# Shaping an antibody Fv against a Paenibacillus WYL domain protein

The target is a WYL domain-containing protein from an unclassified Paenibacillus, possibly just one domain of it.

Target sequence: MNKYIGRVVEIIYLDRLGKVTQRKIEVRAIKGRVVRAYCLQQRAPRVFVIDRILAVAPIHFKAAAYR

Starting Fv, with VH and VL each numbered sequentially: VH: EVQLQESGPGLVKPSQSLSLTCTVTGYSITSGNVWNWLRQLPGNKLEWMGYITSDGKTGYNPSLKRRISITRDTSKNQFFLQLNSVTTEDTATYYCARLYYDGNGYIDYWGQGTSVTVSS VL: DIQMTQTTSSLSASLGDRVTISCRASQDVAILVNWYQQKPDGTVKLLIYYAEDLQSGVPSRFSGSGSGTDYSLTISNLDQDDIATYFCQQSYTDPLTFGGGTKLEIK

Predicted structure:
Amino acid sequence: MNKYIGRVVEIIYLDRLGKVTQRKIEVRAIKGRVVRAYCLQQRAPRVFVIDRILAVAPIHFKAAAYR
Amino acid sequence: EVQLQESGPGLVKPSQSLSLTCTVTGYSITSGNVWNWLRQLPGNKLEWMGYITSDGKTGYNPSLKRRISITRDTSKNQFFLQLNSVTTEDTATYYCARLYYDGNGYIDYWGQGTSVTVSS
Amino acid sequence: DIQMTQTTSSLSASLGDRVTISCRASQDVAILVNWYQQKPDGTVKLLIYYAEDLQSGVPSRFSGSGSGTDYSLTISNLDQDDIATYFCQQSYTDPLTFGGGTKLEIK
Repeated sequence: MNKYIGRVVEIIYLDRLGKVTQRKIEVRAIKGRVVRAYCLQQRAPRVFVIDRILAVAPIHFKAAAYR
Repeated sequence: EVQLQESGPGLVKPSQSLSLTCTVTGYSITSGNVWNWLRQLPGNKLEWMGYITSDGKTGYNPSLKRRISITRDTSKNQFFLQLNSVTTEDTATYYCARLYYDGNGYIDYWGQGTSVTVSS
Repeated sequence: DIQMTQTTSSLSASLGDRVTISCRASQDVAILVNWYQQKPDGTVKLLIYYAEDLQSGVPSRFSGSGSGTDYSLTISNLDQDDIATYFCQQSYTDPLTFGGGTKLEIK
């Protein structure tokens, strides 16, 4: 996950309630076992547990997001 | 502002059912988030009991699973707790609460709490 | 189930003091620890979520820290309004579980 900091990725996430969702997120930071991100669909900050991220794929490169 | 208010009888006899209502104002229970029941047992013991989601799915604490039911009436913006076969060990202050759901969650609004005594 | 332990059940301090309340999880909870304040009248409000994030409307003299199994809540510049019981709670997995509480009194 560290290699995606500042990038927009698509994740498949297993949430605490057992629901599997697809999310488009801008990765902002990695702290321990969590990803702090901005969720593009919900337009809000989110926290994701790394162990519950089932899949990751880059979808767009946003060079301005690295500033 | 989101507000939650518990209501229901304060005294229930053993072996009967406890029924409580949570009335929510300022936010629709179908618009998102997770709607919870909790209780505080003697000795400051907070126990999560279960939830109903904004789309009507439920989840229960395994310690209560055979006795608990959580339902809702979306037209009144209310959700309900039923706890069957109560004993004196179910004497507690009961809270309804909203869990802000972002994939994990934290409880951002609590009801005032309502005291329920189970006694003969 | 994940057990949350607050070994200090009560704490007495003076106005203006700084106090730290500890909370330990029985396993790693990935910073998914929330802190609540219960006033003497039974009302409860959220202070800190996800170990360190301050809830809107909560004074900045409240702060949280921790990772893995060890978490703490710090209250600086104690005020009369801080007389309450403080609970940690994990959101890592169901069932959600709470610490036993730490009662703060101002002498």

Nothing here has been measured in a lab: every structure and every outcome is a computer prediction.

## CDR-L1 and CDR-L2

Round 1 takes the starting design as the template and replaces I with V at position 31 of VL. In CDR-L1, I31 rests against the target's V34. Once this replacement is introduced, the Fv is predicted to bind neither more tightly nor more weakly, and the template stays.

V31 touches the target's V34 and V47. Elsewhere, VL L32 reaches the target's V47, while VH Y100 and VL Y50 pick up hydrogen bonds. These additions bring no clear benefit, and the similar side chains of I and V probably do much the same job.

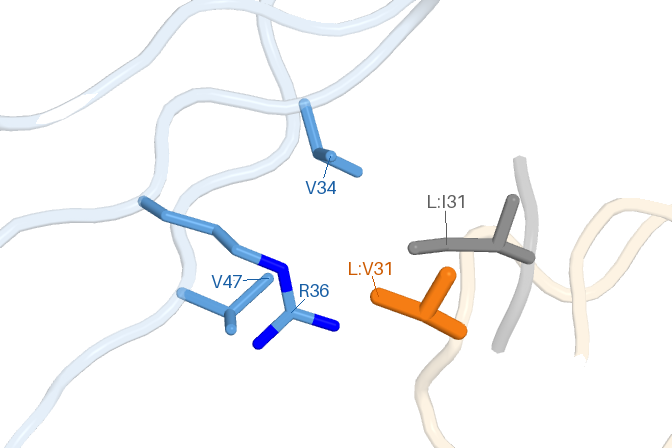
I to V at VL position 31 beside the target's V34, R36 and V47, with the old side chain in gray, the new one in orange and target residues in blue. These views use one predicted model apiece and draw its polar contacts as dashes; the discussion ignores those that don't recur across predictions.

Round 2 is Y to V at position 50 of VL, in CDR-L2, where the tyrosine lies against the target's V47. If this replacement goes ahead, the template is expected to be matched as a binder. It is not carried forward.

V50 only grazes the target's R36 and V47. Losing the ring costs little, which suggests that its packing is not essential.

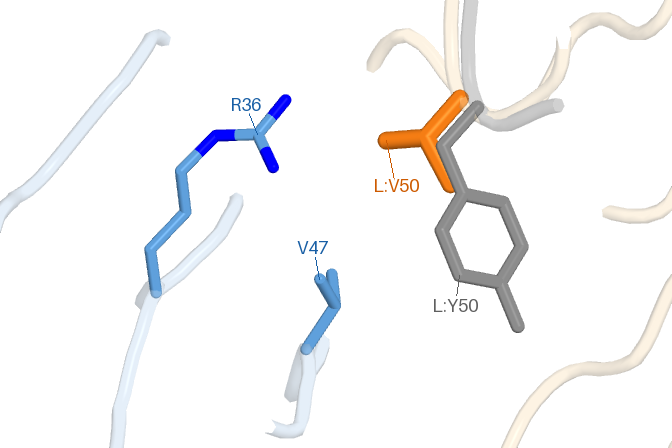
Y to V at VL position 50, with the target's R36 and V47.

## CDR-H3 and VL position 50

Round 3 is Y to T at position 101 of VH. This CDR-H3 tyrosine hydrogen-bonds to the target's D15 and leans on both D15 and L17. The T101 variant shows better predicted binding and becomes the template.

The threonine itself only brushes the target's R16, but VH L99 now meets that arginine and VL L32 meets the target's V49. The direct contacts of T101 don't explain the gain. Perhaps removing a bulky ring lets the surrounding loops settle more comfortably.

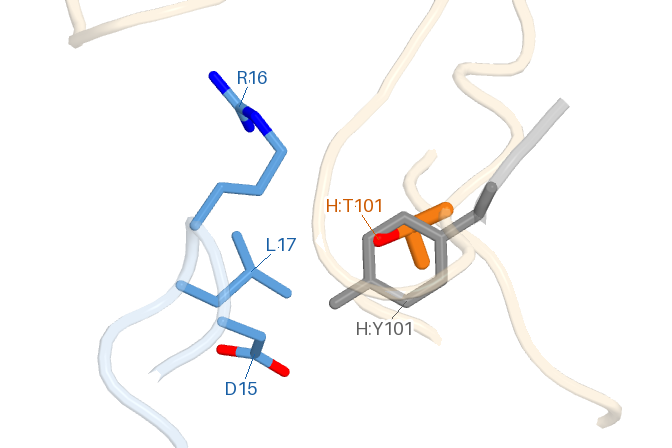
Y to T at VH position 101, with the target's D15, R16 and L17.

Round 4 is G to A at position 103 of VH, where the glycine's backbone hydrogen-bonds to the backbone of the target's R16. Once the alanine is introduced, the Fv becomes a weaker binder in the prediction, so the glycine stays.

A103 touches the target's Y13 and F48, but the backbone bond disappears. So do the contacts of VH L99 with the target's R16 and of VL A30 and L32 with its V49. Glycine fits tight spaces and allows backbone angles that other residues resist, so even a methyl group may push this loop out of place.

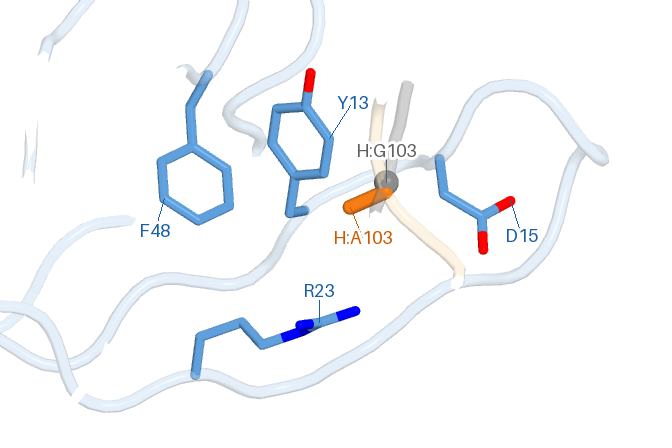
G to A at VH position 103, with the target's Y13, D15, R23 and F48.

Round 5 is Y to K at position 50 of VL, the tyrosine beside the target's V47. If this replacement goes ahead, the template is predicted to be the better binder by a wide margin. Y50 is retained.

K50 still touches the target's V47, but VL E52 stops packing against its R36, VL A30 leaves its V49 and VH L99 leaves its R16. Since valine is tolerated here, the missing ring is an unlikely cause. More plausibly, a positive charge is unwelcome near the target's R36 and R46.

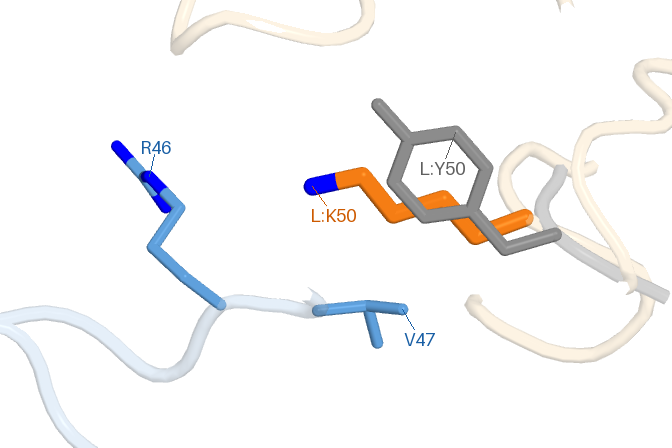
Y to K at VL position 50, with the target's R46 and V47.

Round 6 is N to L at position 104 of VH. The asparagine hydrogen-bonds to the target's Y13 and to the backbone of its V47. The L104 variant shows far poorer predicted binding and is dropped.

The modelled complex is too uncertain for its contacts to be read. Leucine is close to asparagine in size, but its side chain cannot form hydrogen bonds, so it would probably leave polar groups on the target without partners.

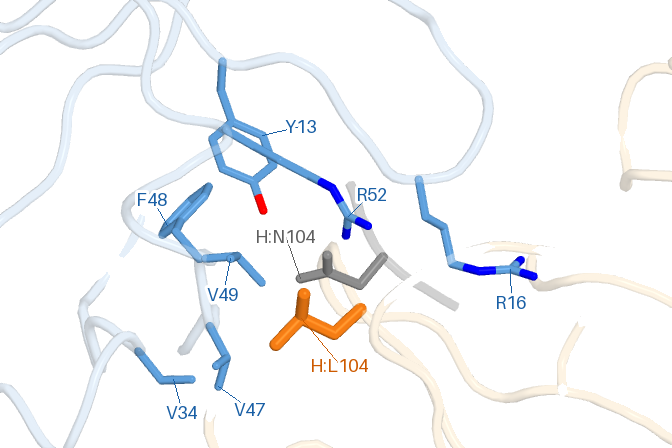
N to L at VH position 104, with target residues including Y13, R16, V47 and R52.

Round 7 is N to D at position 104 of VH, changing the same amide that bonds to the target's Y13 and V47 backbone. Once the aspartate is introduced, the Fv is predicted to become a tighter binder. D104 joins T101 in the template.

D104 keeps the hydrogen bond to the target's Y13 and nestles against Y13 and D15. It bonds to the backbone of R16 instead of V47, and forms a salt bridge with the target's R52. Nearby, VH T101 gains a hydrogen bond to the target's R23 and contact with its Q42, although VH D102 and L99 lose some contacts. Aspartate preserves asparagine's shape and polarity while adding a charge that complements R52, which likely accounts for the gain.

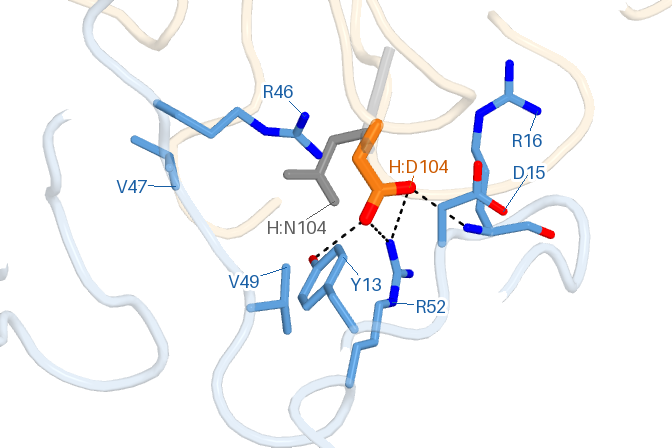
N to D at VH position 104, with target residues including Y13, D15, R16 and R52.

Round 8 is T to Y at position 101 of VH, restoring the starting residue. The threonine currently hydrogen-bonds to the target's R23 and touches its Q42. If the reversal goes ahead, the template is expected to remain the better binder, so T101 stays.

Y101 recovers its contacts with the target's D15 and L17 and adds a backbone hydrogen bond to Q42. However, it gives up the bond to R23, while VH V34 loses the target's L17 and VH Y100 stops packing against Q42. Threonine is favored with either N or D at position 104, suggesting that the smaller residue suits the loop as a whole, however well connected the tyrosine looks.

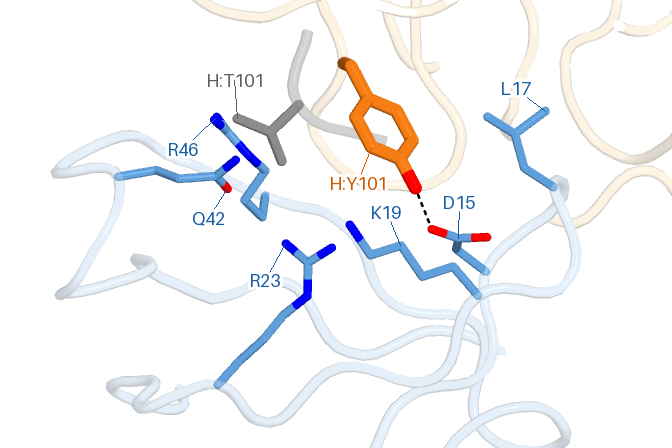
T to Y at VH position 101, with target residues including D15, L17, R23 and Q42.

## CDR-L3, CDR-L2 and the target's arginines

Round 9 is T to S at position 93 of VL, a CDR-L3 residue in only glancing contact with the target's R16. The S93 variant shows essentially unchanged predicted binding and is not adopted.

Serine makes the same faint contact. The threonine's extra methyl group apparently contributes little.

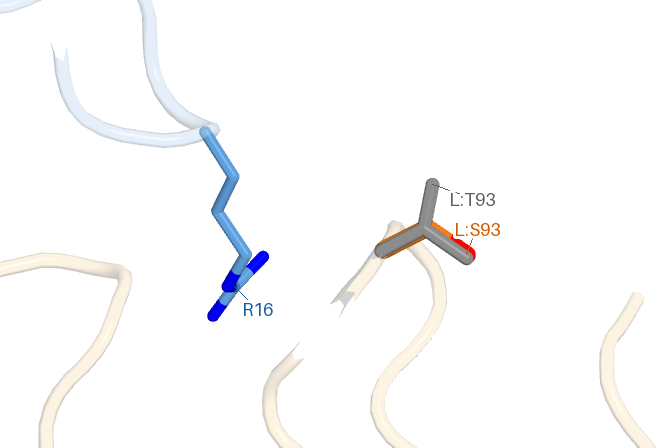
T to S at VL position 93, with the target's R16.

Round 10 moves one residue along, with D to T at position 94 of VL. The aspartate forms a salt bridge with the target's R16. Once threonine is introduced, the Fv becomes a weaker binder by prediction, and the template keeps D94.

T94 hardly reaches the target's R16 and L17. CDR-H3 contacts also change: VH T101 loses the target's R23 and Q42, while VH Y100 and D102 gain packing against its R46. The simplest reading is that a neutral hydroxyl cannot stand in for the charge pairing with R16.

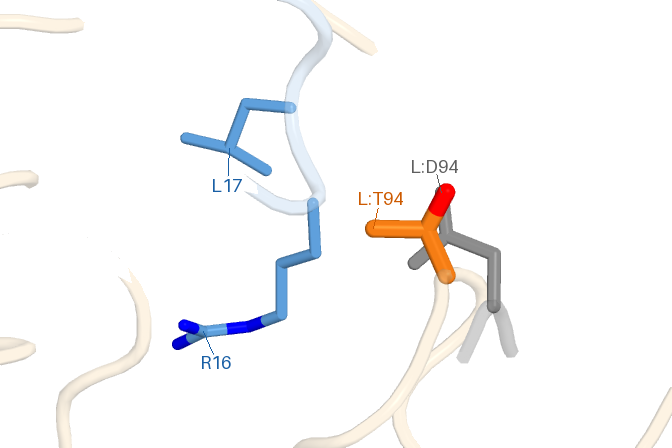
D to T at VL position 94, with the target's R16 and L17.

Round 11 is E to W at position 52 of VL, in CDR-L2. The glutamate lies along the target's R36 and forms a salt bridge with it. If this replacement goes ahead, the template is predicted to be the better binder, so E52 remains.

W52 still rests against R36, but the salt bridge is gone. Tryptophan often stacks well with arginine, yet here that seems to be worth less than an opposite charge.

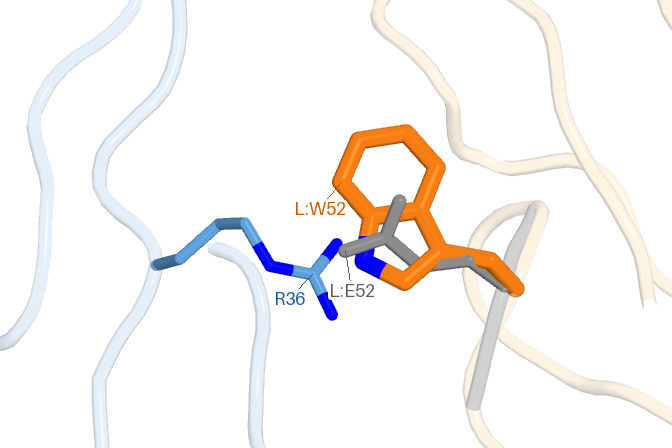
E to W at VL position 52, with the target's R36.

## CDR-H3 and the VL surface around CDR-L1

Round 12 is Y to K at position 106 of VH, a CDR-H3 tyrosine that just skims the target's Q42 and A44. The K106 variant shows about the same predicted binding, and the template is unchanged.

The lysine makes no lasting contact with the target. Unlike the one at VL position 50, it probably sits far enough from the interface for its charge to matter little.

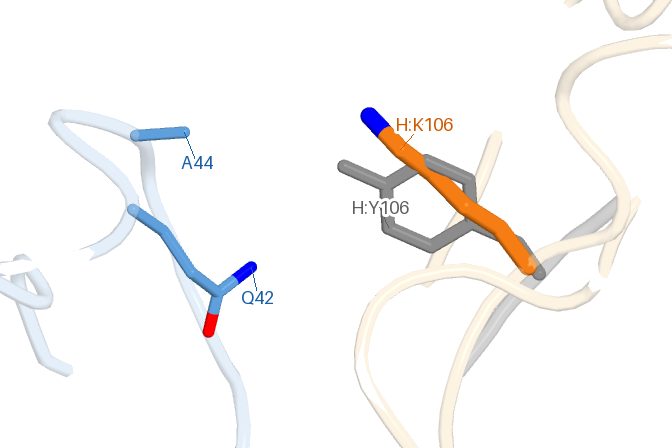
Y to K at VH position 106, with the target's Q42 and A44.

Round 13 is D to I at position 104 of VH. The aspartate hydrogen-bonds to the target's Y13 and R16 backbone, touches D15 and pairs with R52. Once isoleucine is introduced, the Fv is predicted to become a far weaker binder. D104 stays.

As with leucine, no reliable binding arrangement emerges. Taken together, the variants suggest that this site needs a polar side chain, preferably a negative one, despite the hydrophobic target residues nearby.

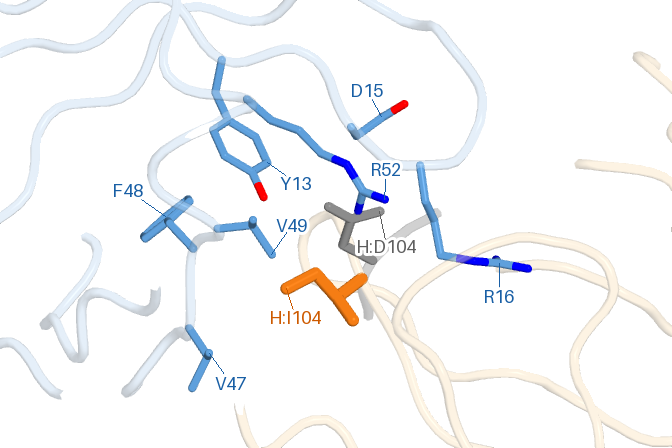
D to I at VH position 104, with target residues including Y13, D15, R16 and R52.

Round 14 is Y to V at position 49 of VL, a framework residue that lightly touches the target's P45. If this replacement goes ahead, the template is expected to be matched as a binder. It is not carried forward.

V49 of VL has no consistent contact with the target, and VL D28 stops packing against the target's R33. Neither contact appears to bear much weight.

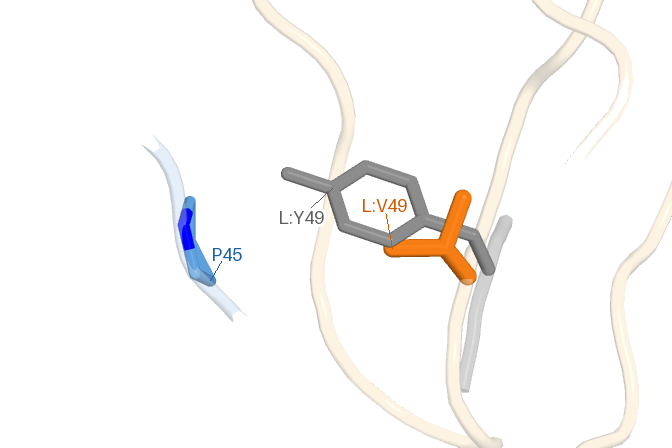
Y to V at VL position 49, with the target's P45.

Round 15 is I to D at position 31 of VL. In the current template, the isoleucine sits against the target's V34, R36 and V47. The D31 variant shows better predicted binding and becomes the template.

D31 stays in contact with both valines and adds a salt bridge with R36, while VL L32 gains contact with the target's V47. Valine at this position made no clear difference in round 1, so charge is a likelier explanation than smaller size. A short acid can apparently sit beside this hydrophobic patch while pairing with the arginine at its edge.

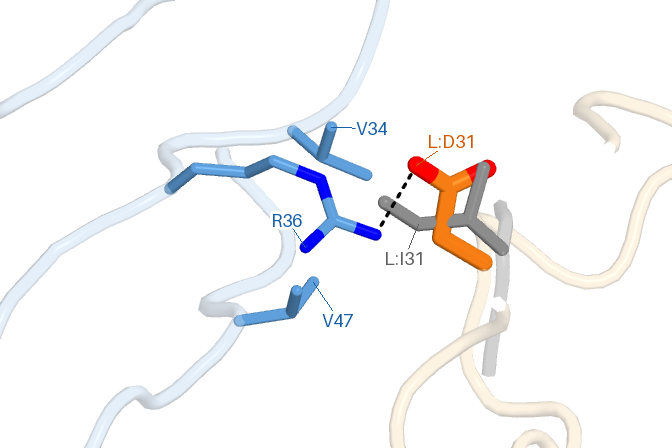
I to D at VL position 31, with the target's V34, R36 and V47.

Round 16 is G to Y at position 103 of VH, where the glycine's backbone now hydrogen-bonds to the target's D15 and R16. Once tyrosine is introduced, the Fv becomes a much weaker binder in the prediction, and G103 stays.

Y103 lies against the target's D15 and L17 and keeps a backbone bond to R16, but loses the one to D15. VH V34 also loses the target's L17, and VH T101 its bond to R23. As with alanine, the added side chain seems to disturb the loop more than its new packing can repay.

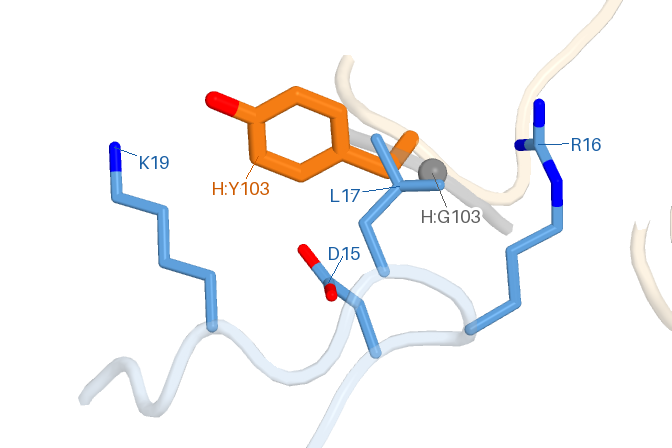
G to Y at VH position 103, with the target's D15, R16, L17 and K19.

## The whole interface

The best design comes from round 15. It carries Y to T at position 101 and N to D at position 104 of VH, plus I to D at position 31 of VL. It is predicted to bind far better than the starting Fv, and its interface is modelled with confidence.

Final design: VH: EVQLQESGPGLVKPSQSLSLTCTVTGYSITSGNVWNWLRQLPGNKLEWMGYITSDGKTGYNPSLKRRISITRDTSKNQFFLQLNSVTTEDTATYYCARLYTDGDGYIDYWGQGTSVTVSS VL: DIQMTQTTSSLSASLGDRVTISCRASQDVADLVNWYQQKPDGTVKLLIYYAEDLQSGVPSRFSGSGSGTDYSLTISNLDQDDIATYFCQQSYTDPLTFGGGTKLEIK

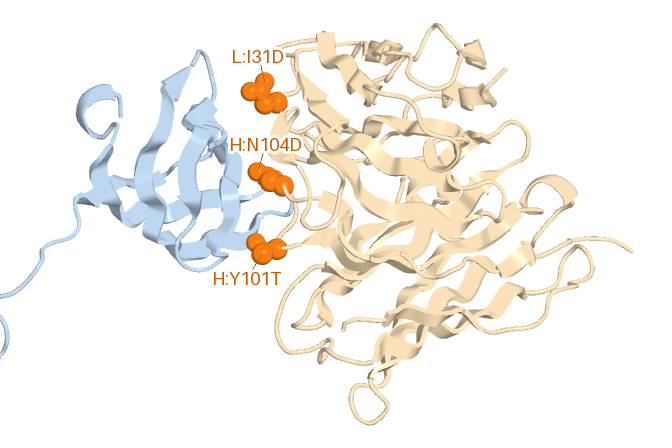
The final complex, with the target in pale blue, the binder in pale orange and the side chains that differ from the start as orange spheres.

Above all, the predictions favor acids placed against this target's arginines. VH D104 pairs with R52, VL D94 with R16, and VL D31 and E52 with R36. Other modelled salt bridges join VH D102 to the target's R23 and R46, VL D28 to R33 and VL D53 to R36, though no round tests those positions.

In CDR-H3, the predictions favor compact residues: threonine over tyrosine at VH 101, glycine at 103 to bring the backbone close to the target's D15 and R16, and aspartate at 104, where it also bonds to the target's Y13. Untested packing surrounds these polar contacts, with VH V34 and Y51 against the target's L17, and VL L32 and Y92 against its V49. VL 49, VL 93 and VH 106 tolerate the replacements tried, and VL 50 accepts valine.

The predictions argue against a hydrophobic residue at VH 104, added bulk at VH 103, a positive charge at VL 50, and giving up the acids at VL 52 and 94.